The starting design is a 92-residue minibinder set against a 4'-phosphopantetheinyl transferase superfamily protein from Bifidobacterium longum. Its third strand runs between a strand and a helix of the target, while its second helix lies over the target's sheet. All structures here are computer models, and all binding effects are predicted from them, not measured.

Target sequence: MFDNEIKTISRLKNSNPTVAWDRLFFSAKEAVYKAISYAENTAIPFTDIEISLLPIHKFRLKSIRSSYGTTVNGPIPSVTGEWRILQDKEHRKQFILTTACMHSNSQTA

Starting binder sequence: GIRVIVEDAKGRAEVVPYPPGATFADIINRELPKLPEEVRREITAWLDRAAATGAFANLMMENDKGPERLRYEISVRPYPDGSQLMRIRDRS

Co-folded model of the target and the binder:
Amino acid sequence: MFDNEIKTISRLKNSNPTVAWDRLFFSAKEAVYKAISYAENTAIPFTDIEISLLPIHKFRLKSIRSSYGTTVNGPIPSVTGEWRILQDKEHRKQFILTTACMHSNSQTA
Amino acid sequence: GIRVIVEDAKGRAEVVPYPPGATFADIINRELPKLPEEVRREITAWLDRAAATGAFANLMMENDKGPERLRYEISVRPYPDGSQLMRIRDRS
């Protein structure tokens, strides 16, 4: 987990403690990890993936720490995602949904 | 078509046959009956939107509270020919 992510989770927990923000970040990283791993046929350490939350229930890949030269033959891939948290107060349940889409320019040929 | 692989809580994976016209709604309703109907509908809508944009979908669903933990991971990988591979993993 990156320092900026830890700070963001802490701020969000203070603002809305009923939401599992740490689990949301985990789910978003998993989505990004799988999107990159399948698209590039390479393994990226999960701990090397940094994400940023964006307005209106979105997120994006912010950085990849130790893999910049081995993961992509150029800049890091463009990956964006959406998130949703479903709260069922009647049953005291919370469900965390994330998706990720990798935007590749390799199809310019 | 949608090819469906289901993995139980012990890690055993099985290809579950579905007819060529099966929808995400058909699959979610059959494979995840323990989830509330509203949650299943939201998951289905989420998967339909991802498929419409050609996006890789990866959903992590877990209840946050209560003694019974329901944890599922769903991934959908699109292929260039328009087919899709869907994996449903029980992580409970």
């Amino acid at each position: 987990m990156f320092d900026n992510e830890i700070k963001t989770i802490s701020r969000l927990k203070n603002s809305n403690p009923t939401v599992a923000w740490d689990r949301l970040f985990f789910s978003a990283k998993e989505a990004v990890y799988k999107a990159i791993s399948y698209a590039e046929n390479t393994a990226i350490p999960f701990t090397d993936i940094e994400i940023s939350l964006l307005p209106i229930h979105k997120f994006r890949l912010k950085s990849i720490r130790s893999s910049y030269g081995t993961t992509v033959n150029g800049p890091i891939p463009s990956v964006t995602g959406e998130w949703r948290i479903l709260q069922d107060k009647e049953h005291r349940k919370q469900f965390i949904l994330t998706t990720a889409c990798m935007h590749s320019n390799s199809q310019t040929a | 078509g949608i090819r469906v692989i289901v993995e139980d809580a012990k890690g055993r994976a099985e290809v579950v046959p579905y007819p060529p016209g099966a929808t995400f709604a058909d699959i979610i309703n059959r494979e995840l009956p323990k989830l509330p109907e509203e949650v299943r509908r939201e998951i289905t809508a989420w998967l339909d939107r991802a498929a419409a944009t050609g996006a890789f979908a990866n959903l992590m669903m877990e209840n946050d509270k209560g003694p019974e933990r329901l944890r599922y991971e769903i991934s959908v990988r699109p292929y260039p020919d328009g087919s899709q591979l869907m994996r449903i993993r029980d992580r409970s």

On the binder's third strand, F56, N58 and M60 face the target helix carrying E30, K34 and Y38, while L59 and M61 rest on target T99 and L97. From the binder's second helix, V39, E42 and W46 cover the sheet around target R84 and L86.

Trial 1 makes P36→A and N63→H. Per the model, the pair probably does not alter affinity for the target. Binder loop position 36 gives up target F95, and H63 touches target K93 as the asparagine did. The pose shifts, trading some contacts for others, and the starting design remains the current lead.

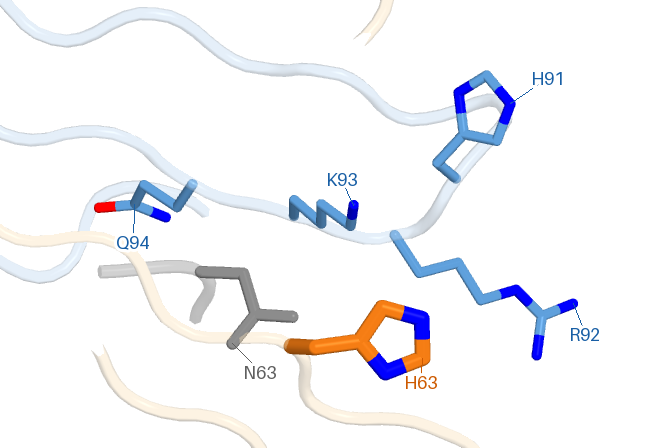
N63→H beside target R92, K93 and Q94, with the old side chain gray, the new one orange and target residues blue. Only one of the repeated predictions is pictured each time, with dashes for its possible hydrogen bonds; some don't hold up in repeat predictions, and the text doesn't count them.

Trial 2 makes N58→I and K65→L. The predicted affinity far exceeds that of the current lead, and both are carried forward. Binder N58 touched target A31 and hydrogen-bonded to K34. I58 lies against target A31, K34, A35 and Y38, with backbone hydrogen bonds to T99 and A100. Binder F56 gains a backbone bond to target M102, and loop residue L65 settles on target R92, which the lysine only grazed. Isoleucine is nonpolar and favors strands, so it plausibly fills the space beside the helix and helps the two sheets join, though neither substitution is tested alone.

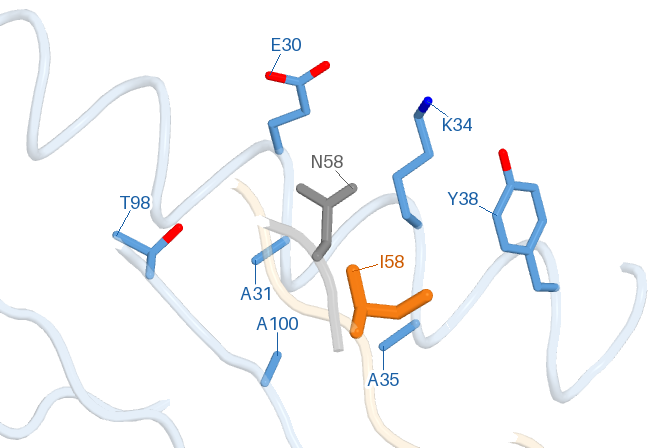
N58→I among target A31, K34, A35, Y38 and A100.

Trial 3 makes R49→F and E62→M. The model's read is a probable loss in affinity, so neither is kept. On the binder's second helix, R49 formed a salt bridge with target E82, whereas phenylalanine finds no lasting partner. M62 preserves the glutamate's packing and backbone bond with target I96, which makes the missing salt bridge the likelier cause.

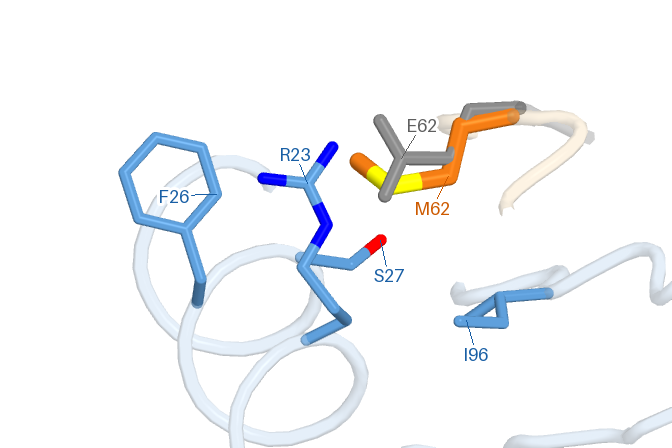
E62→M near target R23, F26, S27 and I96.

Trial 4 makes W46→Y and R89→M. Per the model, affinity probably stays about the same, and the current lead stands. Binder W46 spanned target E82 to R84 and L97 to T99, while the smaller tyrosine reaches only target T99 and C101. Position 89, on the binder's fifth strand, lets go of target Y38. The contacts do not explain why these losses cost so little.

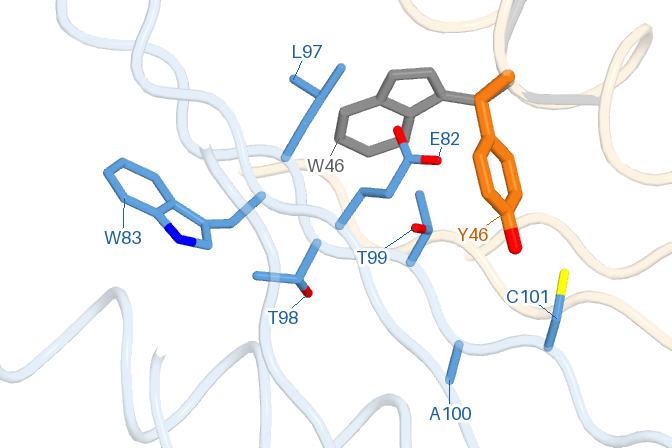
W46→Y over target E82, W83, T99 and C101.

Trial 5 makes F56→G and M60→W. The computed affinity falls far below that of the current lead, and both are dropped. Glycine gives up binder F56's contacts with target A35, Y38 and A39, along with its backbone bond to target M102. W60 keeps the backbone bond to target T98 but trades target A31 for S27. Losing the ring and loosening the strand probably hurts, although the bulky tryptophan may contribute.

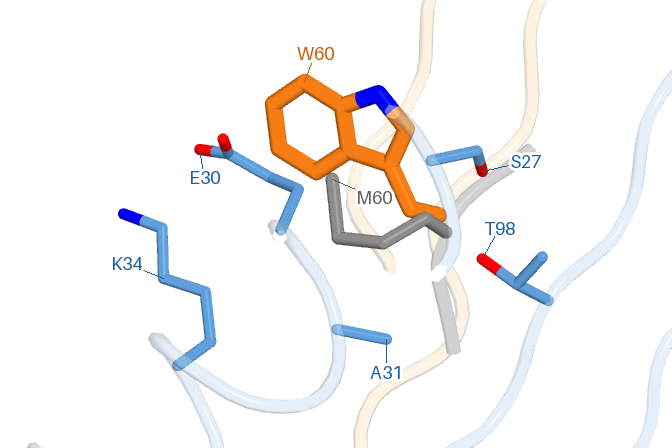
M60→W beside target S27, E30, A31 and T98.

Trial 6 makes A55→P and L65→I, both in binder loops. The prediction is for no real difference in affinity, and neither is kept. Proline rests on target M102, which alanine only brushed, while I65 slips back from target R92. Binder W46 leaves target E82 to R84 and gains a hydrogen bond to T99, so gains and losses may cancel.

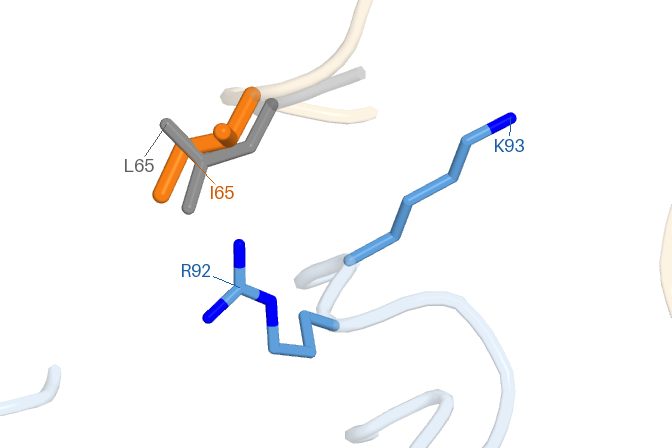
L65→I next to target R92 and K93.

Trial 7 makes I58→F and L59→S. Per the model, the pair probably lowers affinity, and it is discarded. F58 loses the isoleucine's hold on the target helix and its backbone bonds, and S59 no longer covers target T99. The ring may be too large for this space, and serine may be too small and polar to replace leucine.

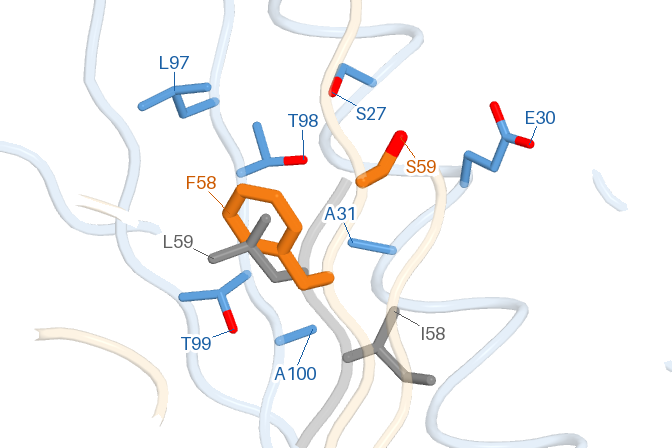
I58→F and L59→S near target A31, T98, T99 and A100.

Trial 8 makes A50→V and R71→Y. The predicted affinity roughly equals that of the current lead, which stays. Binder helix position 50 only skims target C101 with either side chain. On the binder's fourth strand, tyrosine replaces arginine's salt bridge to target E30 with a hydrogen bond, apparently an adequate exchange.

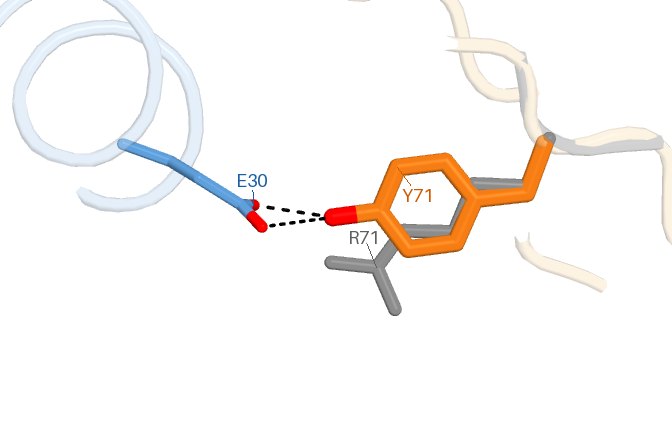
R71→Y facing target E30.

Trial 9 makes E38→W and E73→W. The model points to a loss in affinity, so both are set aside. On the binder's second helix, W38 adds contact with target L86, Q87 and D88. On the fourth strand, W73 lies against target E30 and K34 but lacks the glutamate's salt bridge to K34 and hydrogen bond to target Y38. Those polar bonds seem worth more than the added surface. Binder W46 also shifts, but the same shift was tolerated in trial 6.

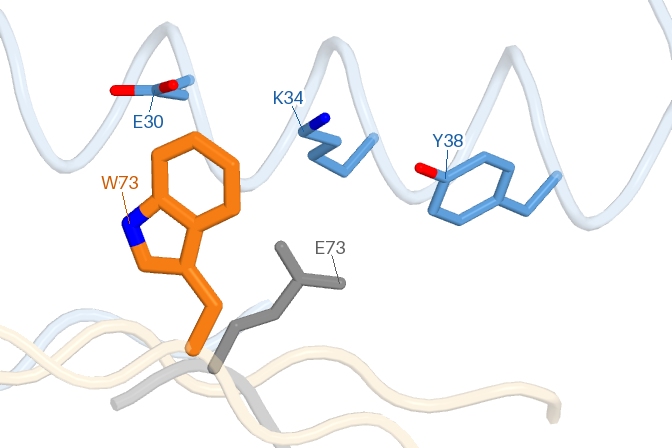
E73→W beside target E30, K34 and Y38.

Trial 10 makes E73→S and R77→K. Per the model, these probably weaken binding, and the current lead is unchanged. S73 holds neither target K34 nor Y38. Farther along that binder strand, K77 touches target Y38 without the arginine's hydrogen bond to its backbone, and binder F56 loses its bond to target M102. A second setback on removing E73 suggests that its carboxylate matters, though another substitution accompanies it both times.

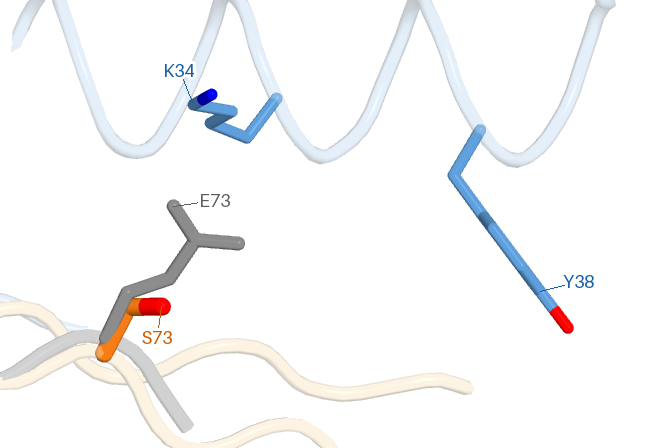
E73→S near target K34 and Y38.

Trial 11 makes L65→I and R91→K. The expected affinity about matches that of the current lead, and neither is adopted. I65 again only grazes the target around R92. Binder loop position 91 stays positive, so any repulsion from the nearby target K34 presumably persists.

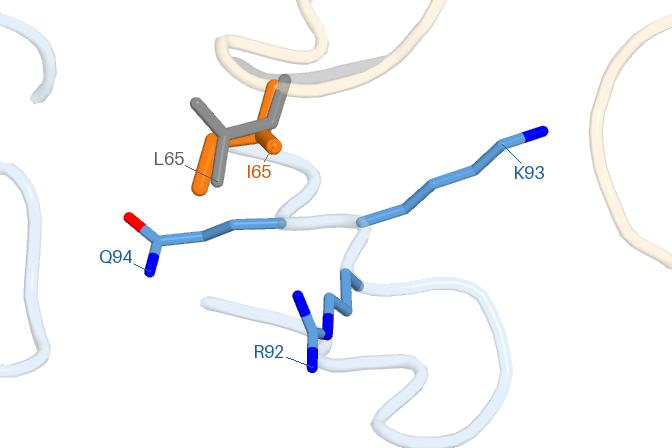
L65→I alongside target R92, K93 and Q94.

Trial 12 makes W46→M and M60→L. The model's read is a probable gain in affinity, and both join the current lead. M46 covers the same stretches of target sheet as the tryptophan, and L60 retains contact with target E30 and A31 and the backbone bond to T98. Binder E42, R49 and T53 gain packing against target R84, E82 and H103 respectively, while binder I58 loses target A31 and its bond to T99. A flexible methionine may let the helix settle more snugly, but its share cannot be separated from the leucine's.

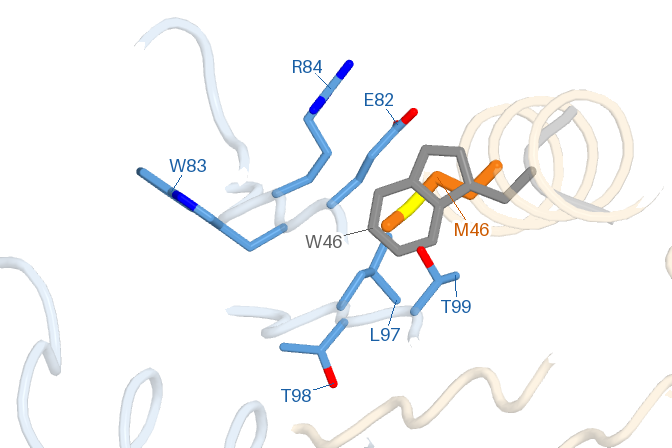
W46→M over target E82 to R84 and L97 to T99.

Trial 13 makes V39→I and F56→L. Per the model, they probably leave affinity unchanged, and neither is kept. Binder I39 meets target L86 and F95 as valine did. L56 keeps target Y38 and A39 but loses A35 and the backbone bond to M102. Set beside the glycine trial, this suggests that nonpolar bulk at binder position 56 matters more than the ring or that bond.

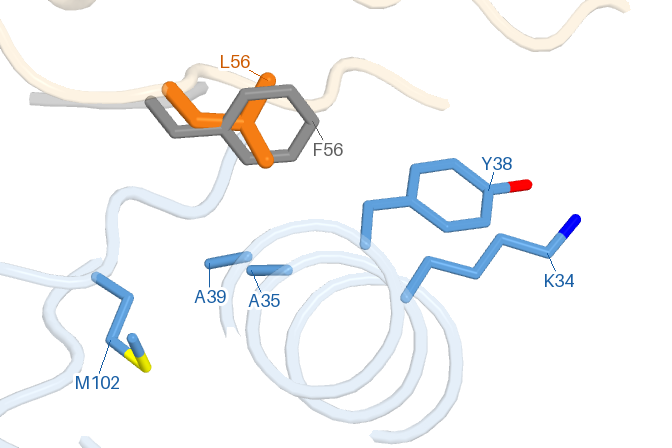
F56→L among target A35, Y38, A39 and M102.

Trial 14 makes M46→H and E62→T. The modelled affinity is about level with that of the current lead, which stands. Histidine covers less of the target sheet but hydrogen-bonds to target T99, which may compensate. T62 stops packing against target I96 yet keeps the backbone bond to it.

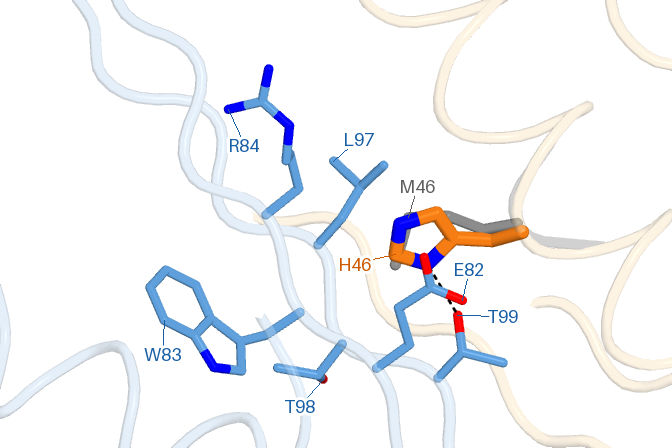
M46→H over target E82, W83 and T99.

Trial 15 makes I43→L and M61→V. The prediction is for little difference in affinity, so the current lead stays. Binder helix residue L43 eases away from target L97, and the shorter V61 keeps L97 but loses target F95. Binder L35 picks up F95 and binder I58 regains target A31 and T99, perhaps offsetting the losses.

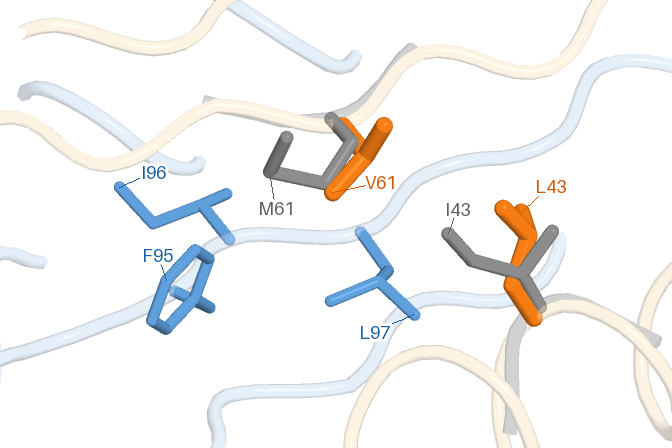
M61→V and I43→L near target F95, I96 and L97.

Trial 16 makes I58→V and E62→D. Per the model, affinity probably does not change, and neither is carried forward. Valine, also branched and nonpolar, keeps target K34, A35 and the backbone bond to A100 but falls short of target Y38. D62 keeps the backbone bond to target I96 and swaps packing there for a salt bridge to target R23.

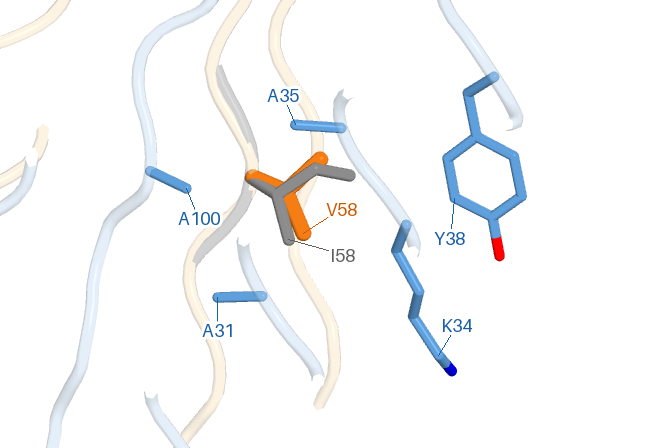
I58→V among target K34, A35, Y38 and A100.

The best design overall comes from trial 12. It carries W46→M, N58→I, M60→L and K65→L, and is predicted to bind far better than the start.

Final binder sequence: GIRVIVEDAKGRAEVVPYPPGATFADIINRELPKLPEEVRREITAMLDRAAATGAFAILLMENDLGPERLRYEISVRPYPDGSQLMRIRDRS

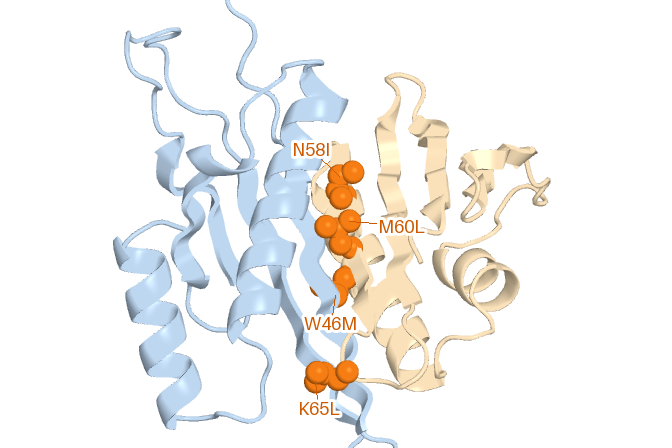
The whole final complex, with the target pale blue, the binder pale orange and the side chains that differ from the start as orange spheres.

The predictions favor a binder that extends the target's sheet, with the backbone of binder positions 56, 58, 60 and 62 paired to target M102, A100, T98 and I96. The side chains facing the target helix do best when nonpolar: phenylalanine or leucine at 56, isoleucine or valine at 58, and leucine at 60. On the strand's other face, binder L59 and M61 join V39, I43 and M46 in covering the target sheet, and position 46 tolerates several side chains.

Around this core, the predictions favor keeping binder E73 against target K34 and Y38, binder R77 against the Y38 backbone, and binder R49 against target E82. They disfavor glycine at 56, large aromatics at 58 or 60, serine at 59, and uncharged replacements at 49 or 73, with the caveat that each of these warnings rests on paired substitutions.